# Reading a minibinder interface on dihydroneopterin aldolase

The surface this minibinder covers is formed mainly by two helices of its target, a 7,8-dihydroneopterin aldolase from the PVC group of bacteria. It mixes negatively charged glutamates with nonpolar alanines, valines and a tryptophan.

Target sequence: MNERNQPNWLSGSVVRQDLADWIHLRRLEVGCVLGVYPRERKRRRTVWMDVALAVDTRRAAQSDRLEDTLNYEQIESAVIEVAQEGKFHLVEALASAVAEVCLAWTGVRAVRVVVDKPKALTQTASVAVEIYREKGKAAPSGG

Starting binder, 67 residues: GPTPQPKEALRKRIKLIIAVIAKVIKKIQKTKKAGASEENKAKVKSLKQVLAAAISALISYIIKYLQ

All structures and binding effects here are computed, and would need experiments to confirm them.

The binder's first helix lies against the target's Glu81, Val82 and Glu85, while its second runs past the target's Gln74, Trp105 and Glu100. Each variant is made from the best design so far, the current lead, and compared with it.

## The helical faces and the N-terminal end

V20Y replaces the binder's Val20, which rests against the target's Glu81, Val82 and Glu85 from the first helix. Does it help, hurt or make no difference?

Prediction: It hurts badly. The variant has no reliable bound structure. A plausible reading is that a tyrosine ring cannot fit the space valine occupies.

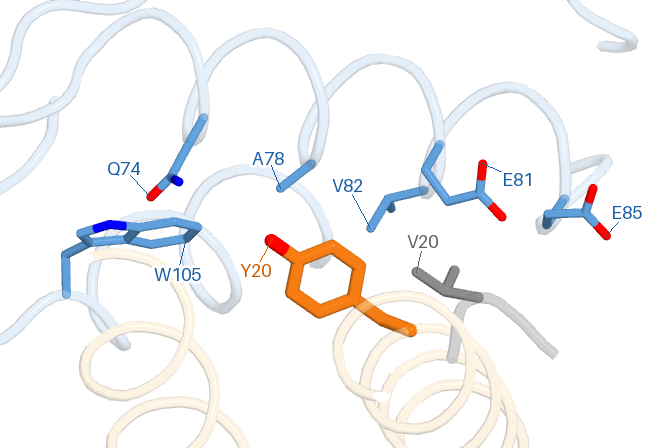
V20Y near target Glu81, Val82 and Glu85, with the old side chain in gray, the new one in orange and target residues in blue. Dashes in these pictures mark polar contacts in a single prediction; the text goes by what most predictions agree on, which may be fewer bonds.

A57L changes the binder's Ala57, a second-helix residue that only grazes the target's Ala104. Where does this variant stand against the current lead?

Prediction: Far ahead. Leu57 settles against the target's Glu100 and Val101, probably burying surface that alanine is too short to reach. This variant becomes the current lead.

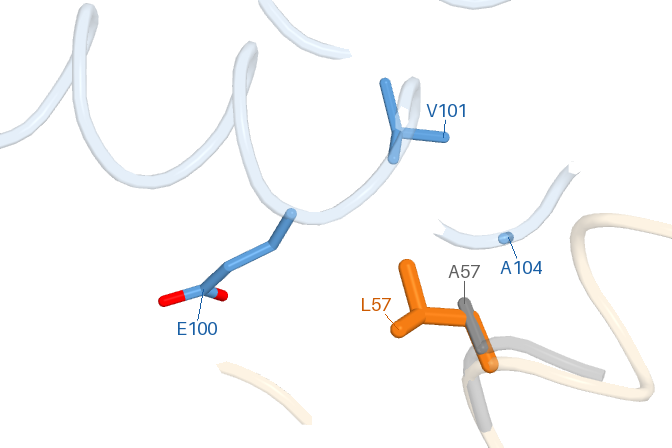
A57L beside target Glu100, Val101 and Ala104.

P6E alters the start of the first helix, where the binder's Pro6 has no lasting contact with the target. Would the swap improve the design?

Prediction: Yes, an improvement, and it is carried forward. Glu6 merely brushes the target's Ser141, so the contacts do not explain the gain.

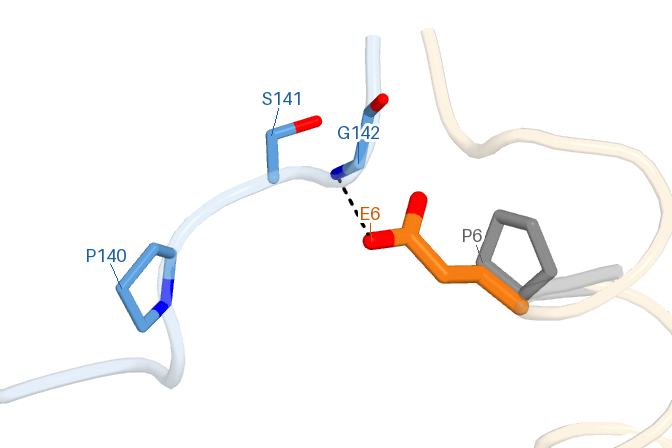
P6E with target Pro140, Ser141 and Gly142.

## The second helix opposite the target's Val101

A53S/L57Y changes binder residues a turn apart: Ala53, which lies on the target's Trp105, and Leu57, which meets its Glu100 and Val101. Will the binder engage more strongly?

Prediction: No, much less strongly. No dependable binding arrangement emerges. Tyrosine may be too bulky, or serine too polar for the tryptophan face, but the pair does not separate these effects.

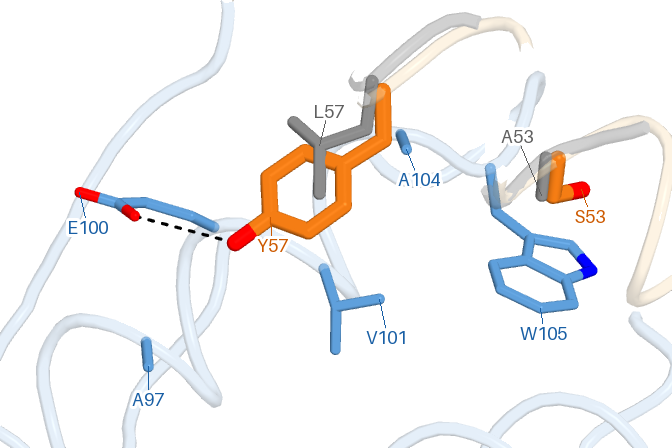
A53S/L57Y opposite target Glu100, Val101, Ala104 and Trp105.

L57M puts an unbranched side chain where the binder's Leu57 touches the target's Glu100 and Val101. What happens to binding?

Prediction: Decline. Met57 keeps those partners and adds the target's Ala104. Elsewhere, binder Lys27 gains packing against target Glu81, while binder Tyr61 loses its packing against target Glu100. Leucine may simply fit better, with less flexibility to give up on binding.

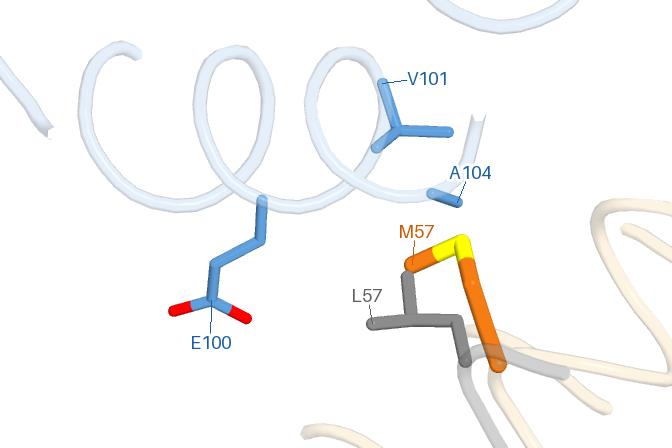
L57M beside target Glu100, Val101 and Ala104.

L57P replaces the same leucine, again facing the target's Glu100 and Val101, with proline. Is that helpful, harmful or neutral?

Prediction: Very harmful. The binder cannot be placed with confidence. Proline lacks both leucine's reach and the backbone amide hydrogen that helices normally use, and either could matter at this position. Leu57 stays.

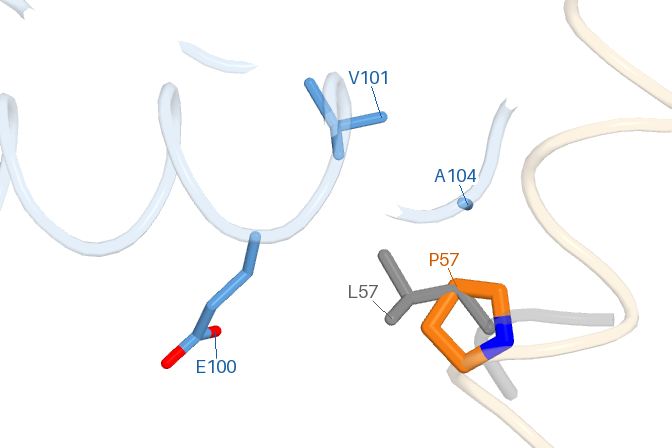
L57P beside target Glu100, Val101 and Ala104.

## Around the target's glutamates and Trp105, and the binder's tail

K23E/A53Q alters both helices. The binder's Lys23 lies against the target's Glu81 and Glu85 and forms salt bridges with them, though it also sits near the target's positive Arg44. Binder Ala53 rests on target Trp105. How does this variant compare with the current lead?

Prediction: Far behind. Glu23 still touches Glu85 but puts a negative charge beside the target's glutamates, likely turning attraction into repulsion. Gln53 stays on Trp105. Binder Ala19 and Leu57 pick up target Glu85 and Ala104 respectively, and binder Tyr61 loses its packing against Glu100. Both substitutions may contribute.

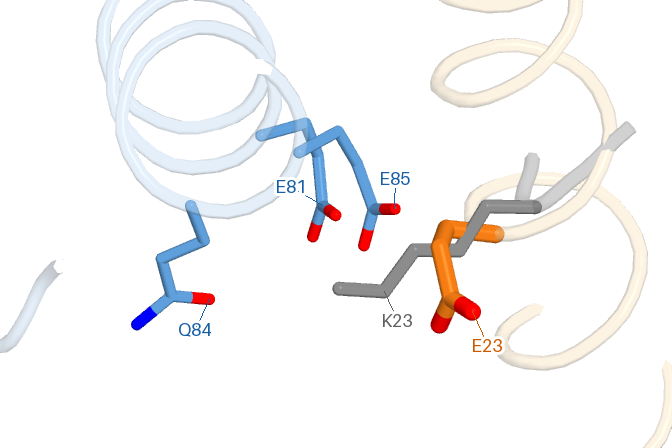
K23E facing target Glu81, Gln84 and Glu85.

A53Q alone changes just the binder's alanine on the target's Trp105. Would adopting it improve the design?

Prediction: No, a setback. Gln53 still meets Trp105, and binder Ala19 again reaches target Glu85. A long, polar side chain may suit this aromatic surface less than a compact, nonpolar one. The loss is smaller than with K23E/A53Q, suggesting that the charge reversal does harm of its own.

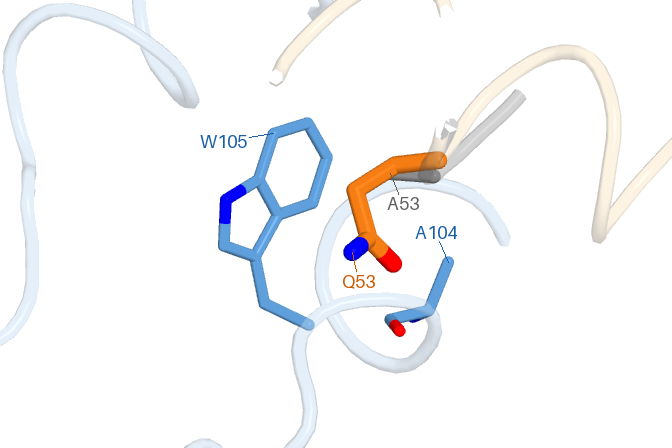
A53Q beside target Ala104 and Trp105.

T3S removes a methyl group from Thr3, in the binder's N-terminal loop, which has no persistent contact with the target. Will the binder hold on more strongly?

Prediction: No, about as strongly. Ser3 finds no steady partner either, as might be expected outside the interface. The current lead keeps Thr3.

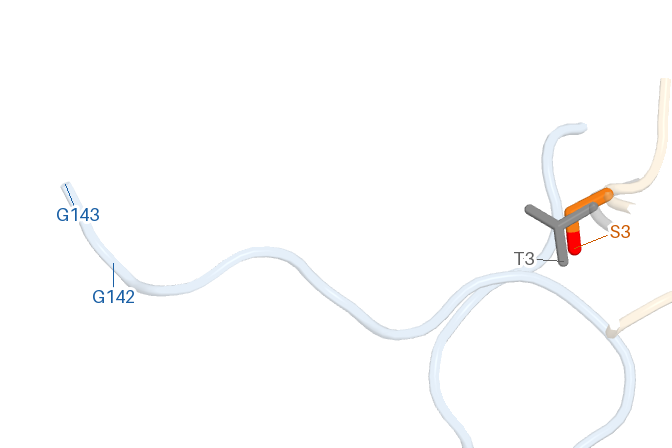
T3S with target Gly142 and Gly143.

R13K exchanges one positive side chain for another in the first helix. The binder's Arg13 lies against the target's Ala97 and forms a salt bridge with its Glu100. What verdict describes the effect?

Prediction: Decline. Lys13 keeps the salt bridge but leans on Glu100 instead of Ala97. Arginine's longer reach and broader tip may be useful in this particular design, although the contact change is modest evidence for that.

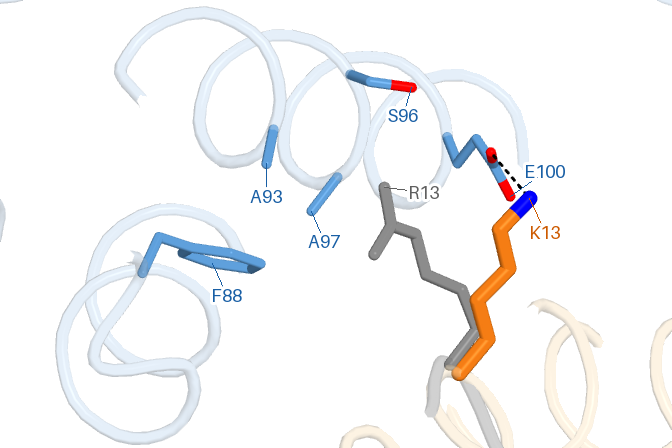
R13K near target Phe88, Ala93, Ala97 and Glu100.

## Along the target helix from Gln74 to Glu85

V20R/Y61M replaces the binder's Val20, nestled against target Glu81, Val82 and Glu85, and its second-helix Tyr61, which touches and hydrogen-bonds to target Glu100. Does the pair help, hurt or leave binding unchanged?

Prediction: It hurts severely, leaving no trustworthy model of the complex. Arginine may crowd the valine site, and methionine lacks tyrosine's hydrogen-bonding hydroxyl. Neither can be blamed alone.

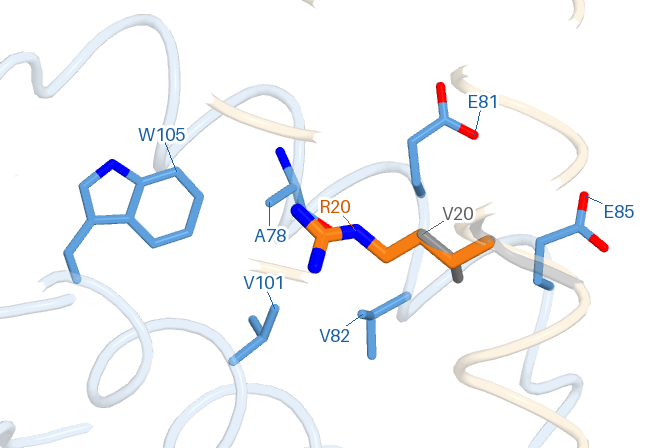
V20R, with the variant laid onto the earlier design's pose, near target Glu81, Val82 and Glu85.

V50Q introduces an amide in the second helix, where the binder's Val50 sits against the target's Gln74. Where does it stand relative to the current lead?

Prediction: Far behind. Gln50 hydrogen-bonds to the target's Ser77 and touches its Trp105, while binder Gln49 loses its packing against Gln74 and binder Lys23 is no longer close to target Arg44. The new hydrogen bond may not repay the cost of taking a polar group out of water.

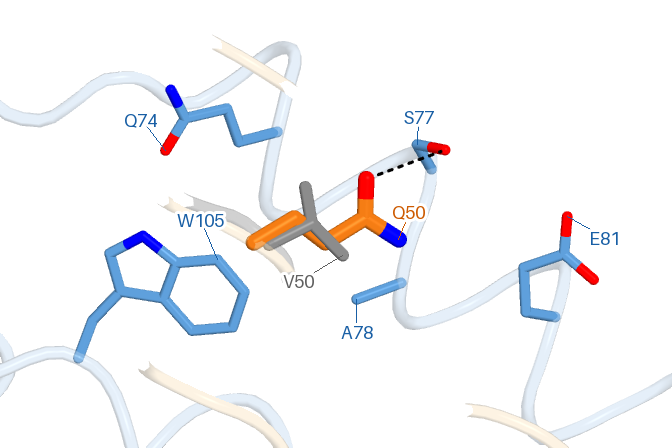
V50Q among target Gln74, Ser77, Ala78 and Trp105.

V20K puts a positive charge where the binder's Val20 meets the target's Glu81, Val82 and Glu85. Would this swap give a better binder?

Prediction: No, a major setback. Lys20 forms a salt bridge with Glu81, but the binder shifts. Its Ser46 gains a backbone hydrogen bond to target Gln74, its Leu57 reaches Ala104 and its Lys64 pairs with Glu100. Meanwhile its Arg13 leaves target Ala97, and its Lys23 loses packing against Glu81 and moves away from Arg44. Taken with the tyrosine and arginine variants, this suggests that position 20 needs a small nonpolar side chain, despite its acidic neighbors.

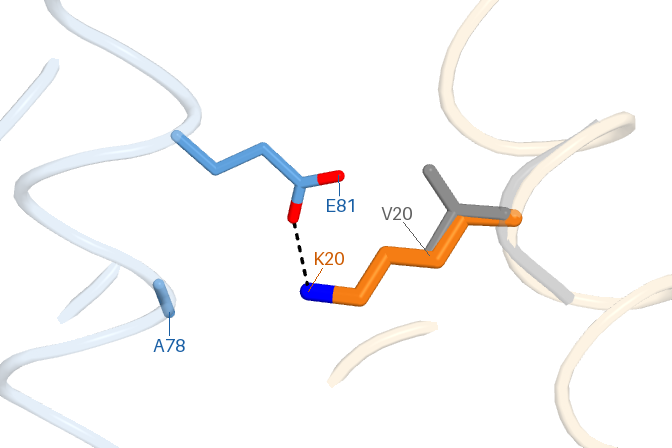
V20K, with the old binder laid onto the new pose, near target Ala78 and Glu81.

V50M/A54L enlarges two second-helix residues: the binder's Val50, which touches target Gln74, and its Ala54, which has no regular partner on the target. Will the binder engage more strongly?

Prediction: Yes, more strongly, and both substitutions join the current lead. Met50 spreads across the target's Gln74, Ser77, Ala78 and Trp105, while Leu54 makes no steady contact. Binder Leu16 and Ala53 reach target Gly86 and Ala104 respectively, and binder Ser46 gains a backbone hydrogen bond to Gln74. Binder Gln49 loses its packing against Gln74, as does Lys23 against Glu81, while also drawing away from target Arg44. Methionine's nonpolar reach is an appealing explanation, but neither substitution is tested alone.

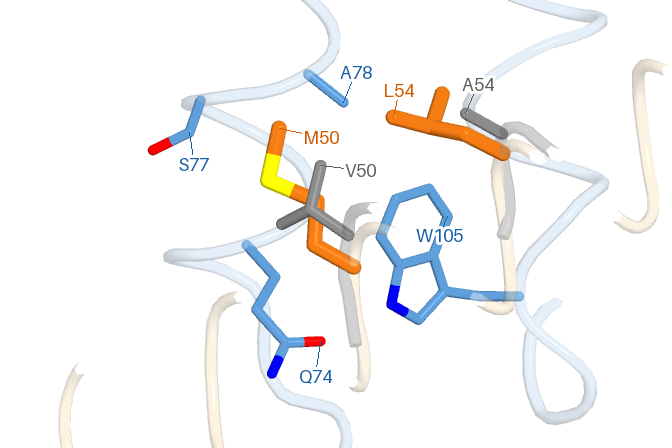
V50M/A54L with target Gln74, Ser77, Ala78 and Trp105.

S46T/Q49S changes the binder's second-helix Ser46 and Gln49. Both hydrogen-bond to the target's Gln74, and Ser46's link also involves the backbone. What is the consequence?

Prediction: Decline. Thr46 retains the backbone bond and presses against Gln74, but the side-chain hydrogen bonding is gone, and Ser49 hardly reaches it. These polar contacts seem to depend on length and geometry.

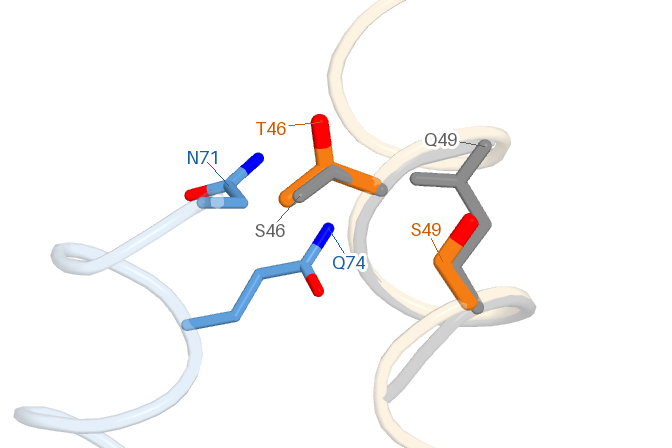
S46T/Q49S near target Asn71 and Gln74.

K23Y/S46N replaces the binder's Lys23, salt-bridged to target Glu81 and Glu85, and its Ser46, hydrogen-bonded to target Gln74. Is the pair helpful, harmful or neutral?

Prediction: Very harmful. There is no convincing bound structure to inspect. Tyrosine cannot supply lysine's charge, and asparagine may disturb the fit at Gln74, but their shares of the loss are unknown.

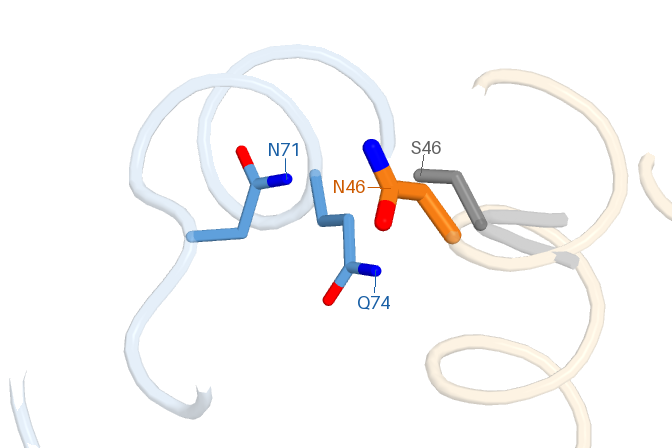
S46N near target Asn71 and Gln74.

## Along the target helix from Ala97 to Ala104

I17M/A53P changes the binder's first-helix Ile17, which only skims target Val82 and Val101, and its Ala53, now resting on target Ala104 and Trp105. Where does this variant stand against the current lead?

Prediction: Ahead, so both substitutions are kept. Met17 just grazes Val101, and Pro53 holds alanine's contacts. Binder Leu54 now meets Trp105, binder Leu16 trades target Gly86 for Val82, and binder Leu57 trades target Glu100 for Ala104. Proline often disrupts helices, but here its compact ring may suit the tryptophan face. Met17 could also contribute, so the credit belongs to the pair.

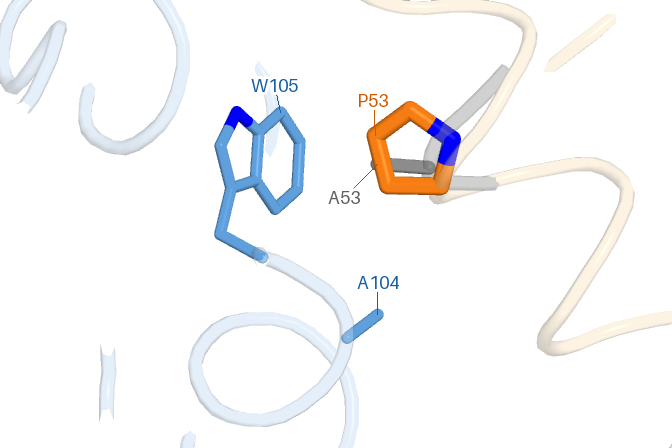
A53P beside target Ala104 and Trp105.

R13K returns in this updated design, where the binder's Arg13 still touches target Ala97 and pairs with target Glu100. Would the swap be an improvement here?

Prediction: No, it is a lateral change, and Arg13 stays. Lys13 preserves the salt bridge but loses Ala97, and binder Leu16 loses target Val82. The same substitution is unfavorable in the earlier design, so its cost may depend on the surrounding sequence. The contacts do not show why.

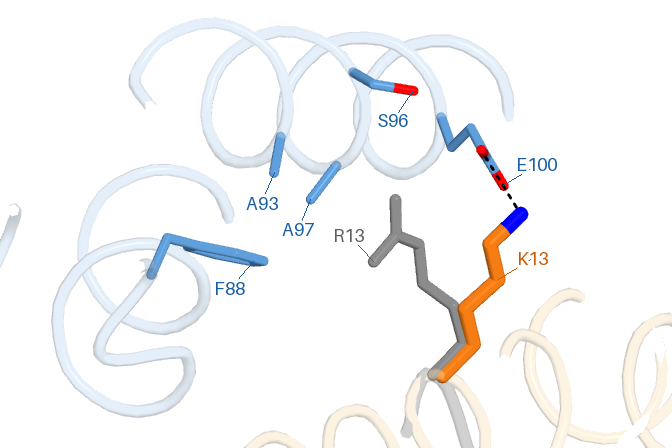
R13K near target Phe88, Ala93, Ala97 and Glu100.

## The whole interface

The best design in the series carries P6E/I17M/V50M/A53P/A54L/A57L. It is predicted to bind far better than the starting binder, and its interface is modelled with confidence.

Final sequence: GPTPQEKEALRKRIKLMIAVIAKVIKKIQKTKKAGASEENKAKVKSLKQMLAPLISLLISYIIKYLQ

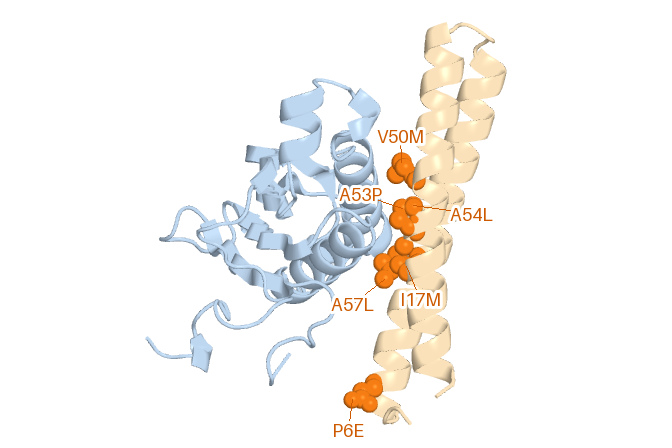
The final complex, with the target in pale blue, the binder in pale orange and side chains that differ from the start as orange spheres.

The predictions favor a closely fitted nonpolar center. That means a small valine at binder position 20, against the target's Glu81, Val82 and Glu85, and leucine at 57, against its Val101 and Ala104. Around the target's Trp105 they favor binder Met50, Pro53 and Leu54, although each is supported only as part of a pair, as is Met17. The binder's Glu6 is favored for reasons the contacts leave open.

Around that center, the predictions favor complementary charges and well-placed hydrogen bonds. Binder Lys23 pairs with target Glu81 and Glu85, assisted at Glu81 by the untested Lys27. Binder Arg13 and Tyr61 meet target Glu100, with lysine at 13 at best matching arginine, and binder Ser46 and Gln49 hydrogen-bond to target Gln74.

The predictions argue against bulky or charged residues at binder position 20, glutamine at 50 or 53, and proline or methionine in place of Leu57. They also disfavor the combinations that put tyrosine at 57 or remove the positive charge at 23. On this surface, a new salt bridge or hydrogen bond is not expected to make up for losing a well-fitted nonpolar side chain.